# Reading a nanobody interface with Roseovarius GroEL

The target was a protein annotated as the molecular chaperone GroEL from an unclassified Roseovarius, and the sequence may represent just one domain. The site was largely helical, with neighbouring loops and a short piece of strand.

Target sequence: MSNALNGFFDAWSETDPAGQLILIAKAVAKNARYADPRTDGVEGVEDIAAYVAQFAQMAPGATAEVIASETRDGVTRATVRFAMPGGMEQLGQYFAETDAAGLLTRIVGFKGTGGE

Starting nanobody (VHH): QVQLQESGGGLVQAGGSLRLSCAASGTISSDNVMGWYRQAPGKERELVASITSSGFAAYADSVKGRFTISRDNAKNTVYLQMNSLKPEDTAVYYCAVAELGKLNSGDYFDYWGQGTQVTVSS

Residues are numbered sequentially along each chain, without an antibody numbering scheme. All structures and binding effects here were predicted; none were measured.

The starting binder lay against the target helix running from Pro17 to Lys26. CDR2 covered target Pro17, Ala18 and Leu21, while CDR3 met Ile22, Leu23, Ala25 and Lys26. Mutations always refer to the binder, and each design was made from, and compared with, the running best.

## CDR2 and CDR3 along the central helix

Y59F + A98D ranked worse than the start. Binder Tyr59 had grazed target Pro17 and Ala18, and Ala98 had rested against target Ile22 and Lys26. The mutant had no reliable pose. A carboxylate beside nonpolar Ile22 may have been costly, but the loss of the tyrosine hydroxyl was not tested separately.

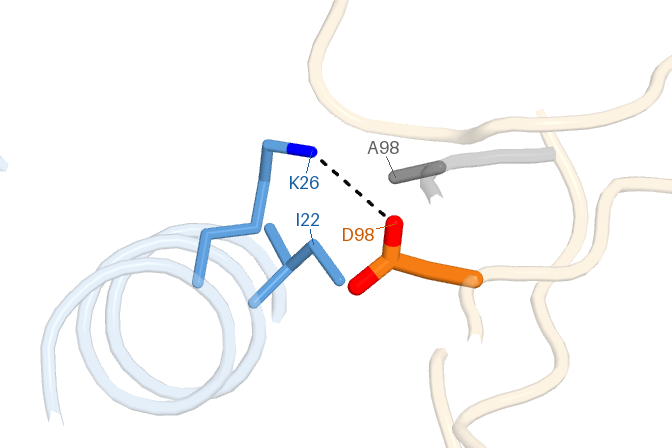
A98D beside target Ile22 and Lys26, with the old side chain gray, the new one orange and target residues blue. These views use one predicted model apiece and draw its polar contacts as dashes; only those that persist from model to model count as bonds in the text.

T52Y + K102R greatly improved predicted binding and became the running best. Binder Thr52 had contacted target Leu21, whereas the longer tyrosine reached Ala25 and Val45, plausibly covering more nonpolar surface. Binder Lys102 had only brushed target Lys26, while Arg102 made a backbone hydrogen bond with it. Either mutation, or both, could have supplied the gain.

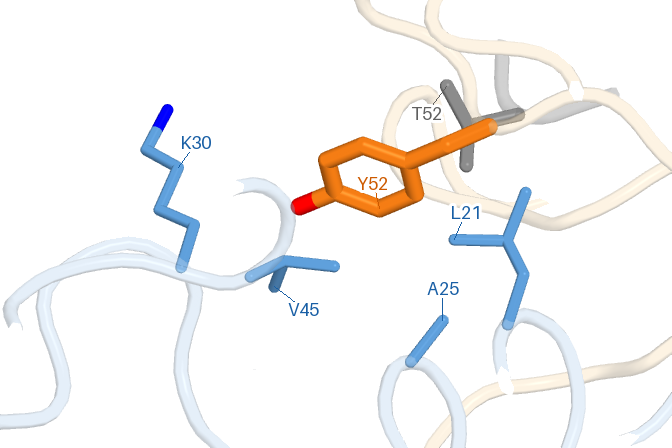
T52Y with target Leu21, Ala25, Lys30 and Val45.

Y59N ranked better and was carried forward. Like the tyrosine, the smaller asparagine only skimmed target Asp16, Pro17 and Ala18. Elsewhere, binder Leu100 gained contact with target Lys26, and binder Leu103 with the target's own Leu103. Losses included the salt bridge from binder Asp31 to target Lys30. These mixed changes did not clearly explain the improvement.

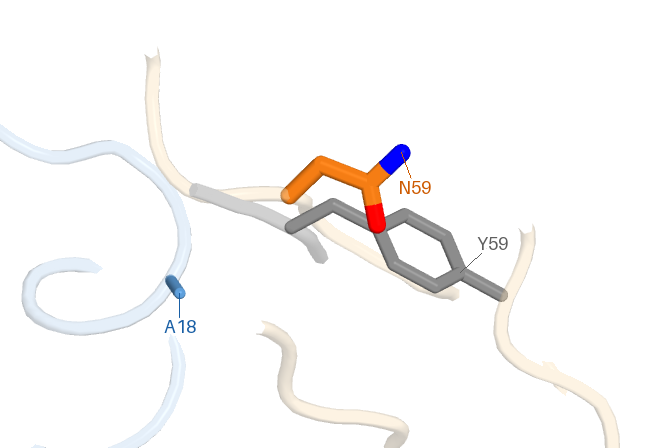
Y59N near target Ala18.

L103T + F109Y ranked far worse. Binder Leu103 had nestled against target Ala4 and Leu103, but the shorter, polar threonine merely grazed target Ala101. Binder Tyr109 kept the phenylalanine's contact with target Ile22. Lost hydrophobic packing at 103 was the more visible explanation, although the added hydroxyl at 109 could also have contributed.

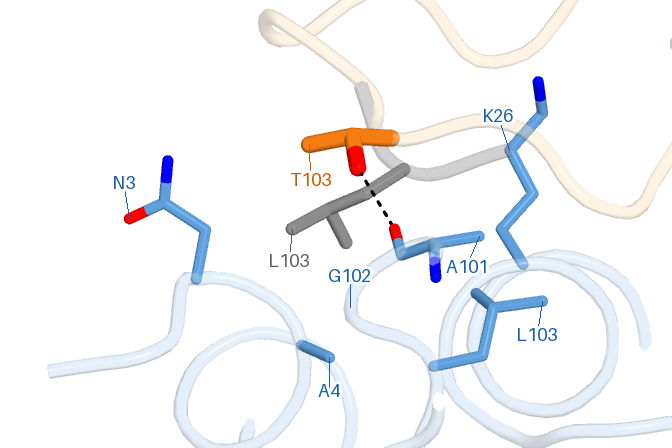
L103T with target Asn3, Ala4, Lys26, Ala101, Gly102 and Leu103.

A98G reduced predicted binding. By this stage binder Ala98 had no consistent target contact, and glycine came only marginally close to target Lys26. The binder regained its salt bridge to target Lys30 but lost contacts with target Leu21 and Leu103. Removing the methyl group may have loosened the base of CDR3.

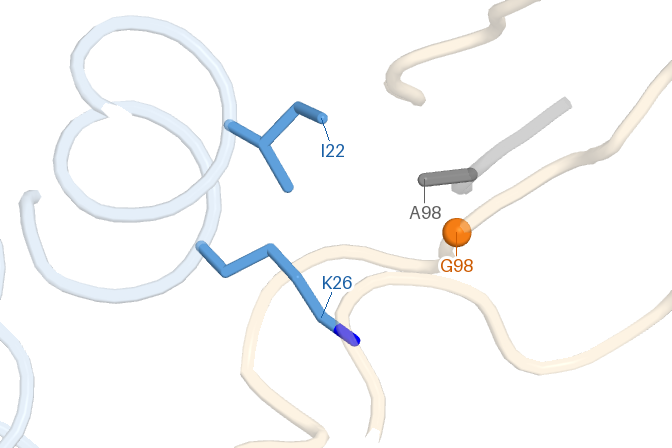
A98G beside target Ile22 and Lys26.

S54K + L100Q also ranked worse. Binder Ser54 had hydrogen-bonded to target Glu46, which lysine hardly reached despite its complementary charge. Binder Gln100 exchanged leucine's packing on target Ala25 and Lys26 for a hydrogen bond to the Val28 backbone and contact with target Leu103. The new interactions apparently did not repay the combined losses.

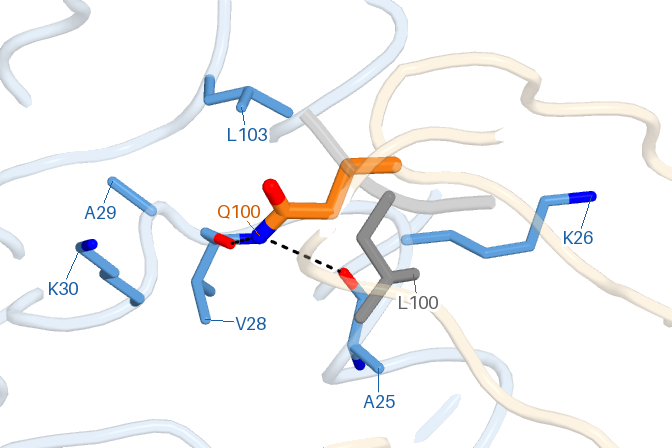
L100Q with target Ala25, Lys26, Val28, Ala29, Lys30 and Leu103.

## The CDR2 face and the charge at target Lys26

With S50D, predicted binding improved, and this design became the running best. Binder Ser50 had touched target Ala18 and hydrogen-bonded to its backbone. Aspartate packed against Ala18 and Leu21 and bonded to the Ile22 backbone instead. Binder Phe56 also reached target Ala50, and binder Asp61 gained a backbone hydrogen bond with target Asp16, despite their like charges. A slightly longer polar side chain seemed to seat this face more closely.

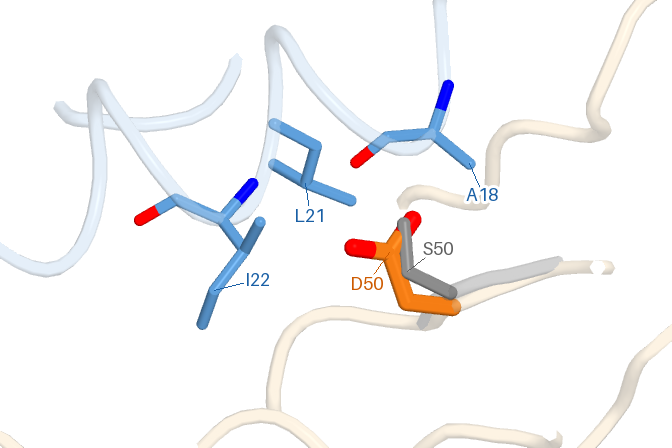
S50D with target Ala18, Leu21 and Ile22.

D110L ranked far worse. Binder Asp110 had formed a salt bridge with target Lys26, and with leucine there the complex could not be placed confidently. Leucine is similar in size but uncharged, which suggested that the charge pairing was an important anchor.

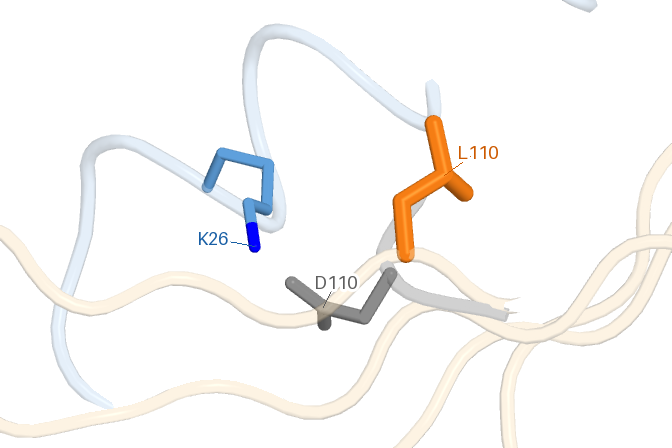
D110L near target Lys26, with the variant laid onto the earlier design's pose.

D50L sharply reduced predicted binding. Binder Asp50 had both packed against the target helix and hydrogen-bonded to the Ile22 backbone, while the leucine variant yielded no dependable pose. Serine and aspartate had each made a backbone bond here, so the position probably needed a small polar group despite its nonpolar neighbours.

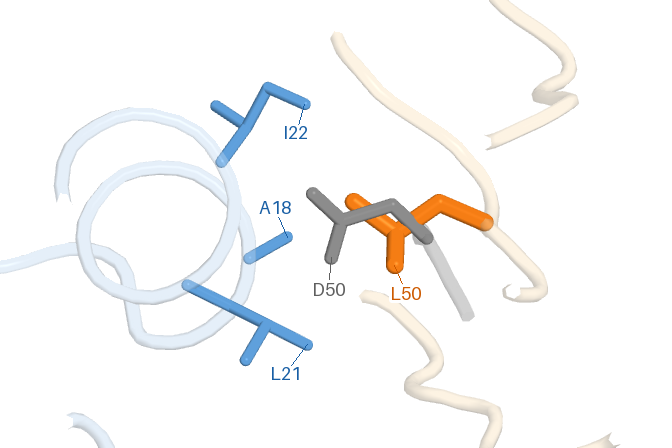
D50L with target Ala18, Leu21 and Ile22.

Y52D + F56K ranked much worse. Binder Tyr52 had covered target Leu21 and Val45, and Phe56 had lain against target Leu21, Glu46 and Ala50. With both rings replaced by charges, the binding arrangement became uncertain. This mostly nonpolar patch probably suited aromatic surfaces better, though the two mutations' effects could not be separated.

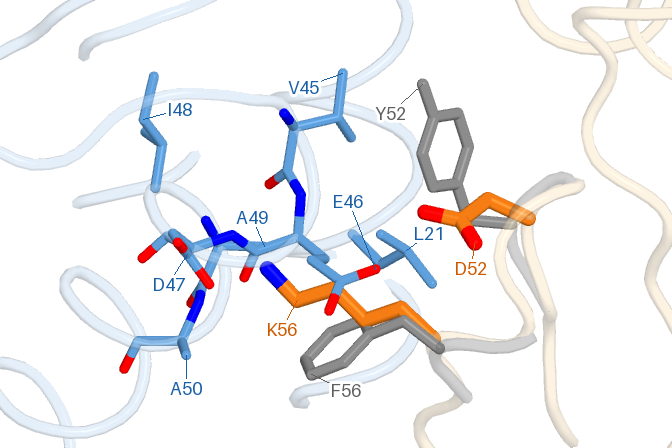
Y52D + F56K laid onto the earlier design's pose, with target Leu21 and Val45 through Ala50.

For D50F + Y52R, predicted binding was greatly reduced. Binder Phe50 contacted target Leu21, Ile22 and Ala25 but lacked aspartate's hydrogen bond. Binder Arg52 left tyrosine's Leu21 and Val45 patch and bonded to the backbones of target Ala25 and Val28. The pose moved, breaking the bond between binder Ser54 and target Glu46. The new contacts may have come at the expense of the overall fit.

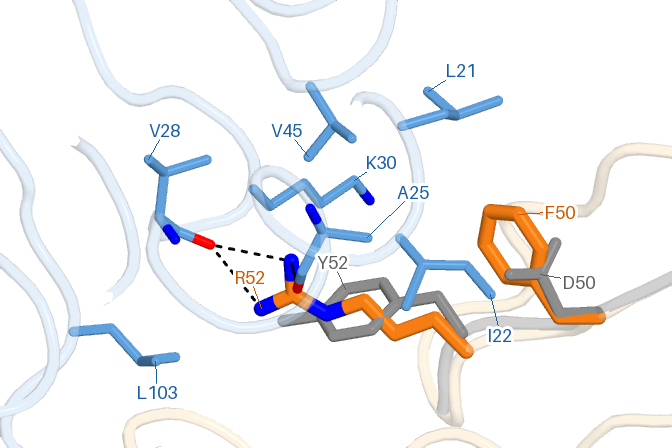
D50F + Y52R with target Leu21, Ile22, Ala25, Val28, Lys30, Val45 and Leu103, the old binder laid onto the new pose.

## The two ends of the helix and the surrounding loops

E99Y ranked far worse. Binder Glu99 had made a backbone hydrogen bond with target Lys26, and the tyrosine variant had no trustworthy pose. A backbone bond can in principle survive a substitution, so the cause may have been the ring's bulk or the loss of negative charge near the lysine.

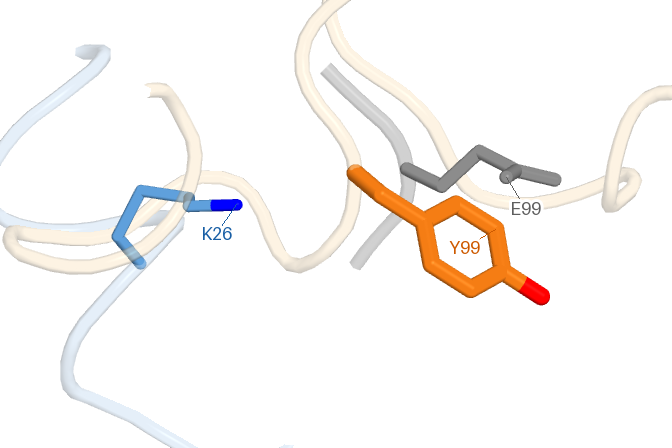
E99Y near target Lys26, with the variant laid onto the earlier design's pose.

L100E strongly reduced predicted binding. Binder Leu100 had packed against target Ala25 and Lys26, whereas glutamate left the pose unresolved. A nearby lysine did not make this a good place for an acid. Leucine probably suited the alanine and the hydrocarbon stem of the lysine, in keeping with the earlier Gln100 design.

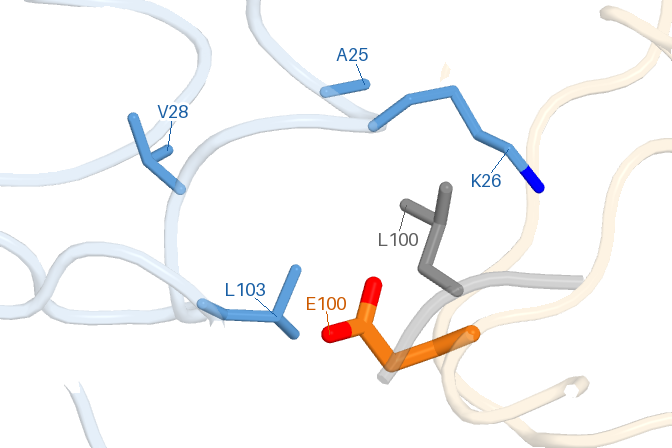
L100E laid onto the earlier design's pose, with target Ala25, Lys26, Val28 and Leu103.

A58F ranked far worse. Binder Ala58 had fitted against target Pro17 and Leu21. Phenylalanine kept both contacts and added Ala18, but the backbone bond between binder Asp61 and target Asp16 disappeared. The ring may have been too large for a closely fitting spot.

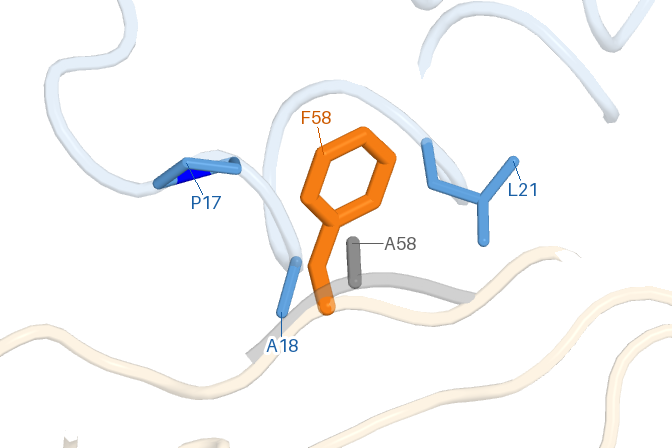
A58F with target Pro17, Ala18 and Leu21.

Predicted binding fell steeply with Y108V. Binder Tyr108 had spread across target Ile22, Leu23 and Lys26 and made a backbone hydrogen bond with Lys26. Valine held no lasting contact, the pose shifted, and binder Phe56 lost target Ala50. Hydrophobicity alone seemed insufficient without the ring's reach.

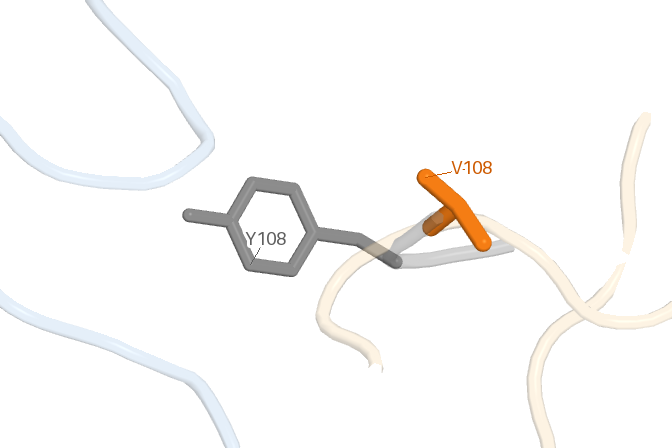
Y108V with the old binder laid onto the new pose, and no target residue close enough to be drawn.

L100Y + Y108F likewise ranked far worse. Binder Leu100 and Tyr108 had both packed against target Lys26, and the double mutant could not be positioned with confidence. Crowding at 100 or the missing hydroxyl at 108 could have been responsible, so this design did not show whether phenylalanine alone would be tolerated.

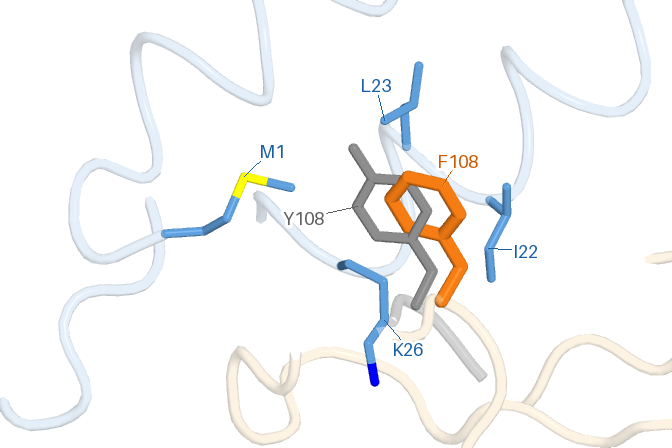
Y108F with target Met1, Ile22, Leu23 and Lys26.

N104S left predicted binding essentially unchanged, and the running best was retained. Binder Asn104 and its serine replacement both only brushed target Lys26. Exchanging small polar residues at this peripheral position apparently mattered little.

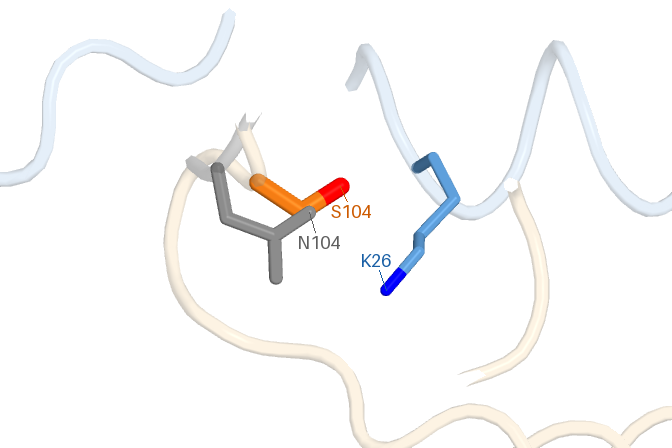
N104S near target Lys26.

D31F + E99N ranked far worse. Binder Asp31 had lightly touched target Lys30, and Glu99 had made its backbone bond with target Lys26. No convincing pose emerged once both acids were gone. Weaker attraction to these lysines would fit the E99Y result, but the new ring at 31 could also have interfered.

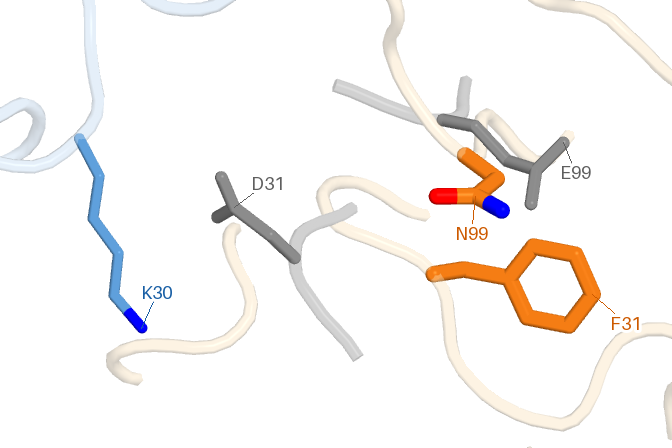
D31F + E99N laid onto the earlier design's pose, with target Lys30.

## The whole interface

The best design overall carried S50D + T52Y + Y59N + K102R. It ranked far better than the start, and its interface was predicted with confidence.

Final sequence: QVQLQESGGGLVQAGGSLRLSCAASGTISSDNVMGWYRQAPGKERELVADIYSSGFAANADSVKGRFTISRDNAKNTVYLQMNSLKPEDTAVYYCAVAELGRLNSGDYFDYWGQGTQVTVSS

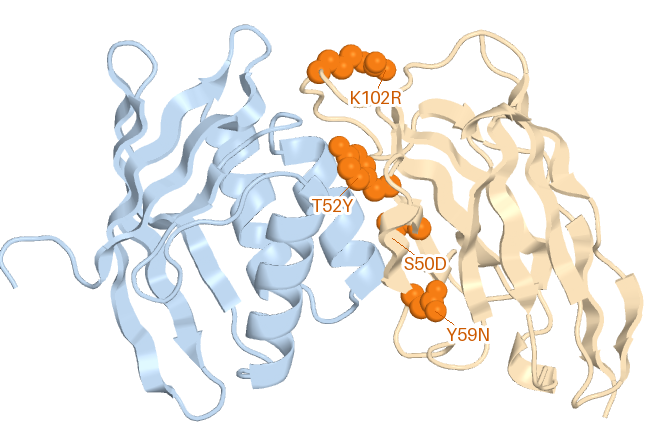
The whole final complex, with the target pale blue, the binder pale orange and side chains that differ from the start as orange spheres.

The predictions favored a binder that covered the target helix around Leu21 and Ile22 and paired with Lys26. In CDR2, that meant a small polar residue at 50, with aspartate the best tried, and a small side chain at 58. The favored designs also had aromatic rings at 52 and 56 and serine at 54 facing target Glu46, although these were only varied in paired mutations. Asparagine was preferred to tyrosine at 59, for unclear reasons.

In CDR3, the predictions favored alanine at 98, glutamate at 99, leucine at 100, tyrosine at 108 and aspartate at 110 for the salt bridge. Leu103 and Arg102 belonged to the favored combination, but neither was tested alone. The changes to avoid were nonpolar bulk at 50 or 58, charges in place of the packing residues at 52, 56 and 100, a short side chain at 108, and removal of the acids near target Lys26.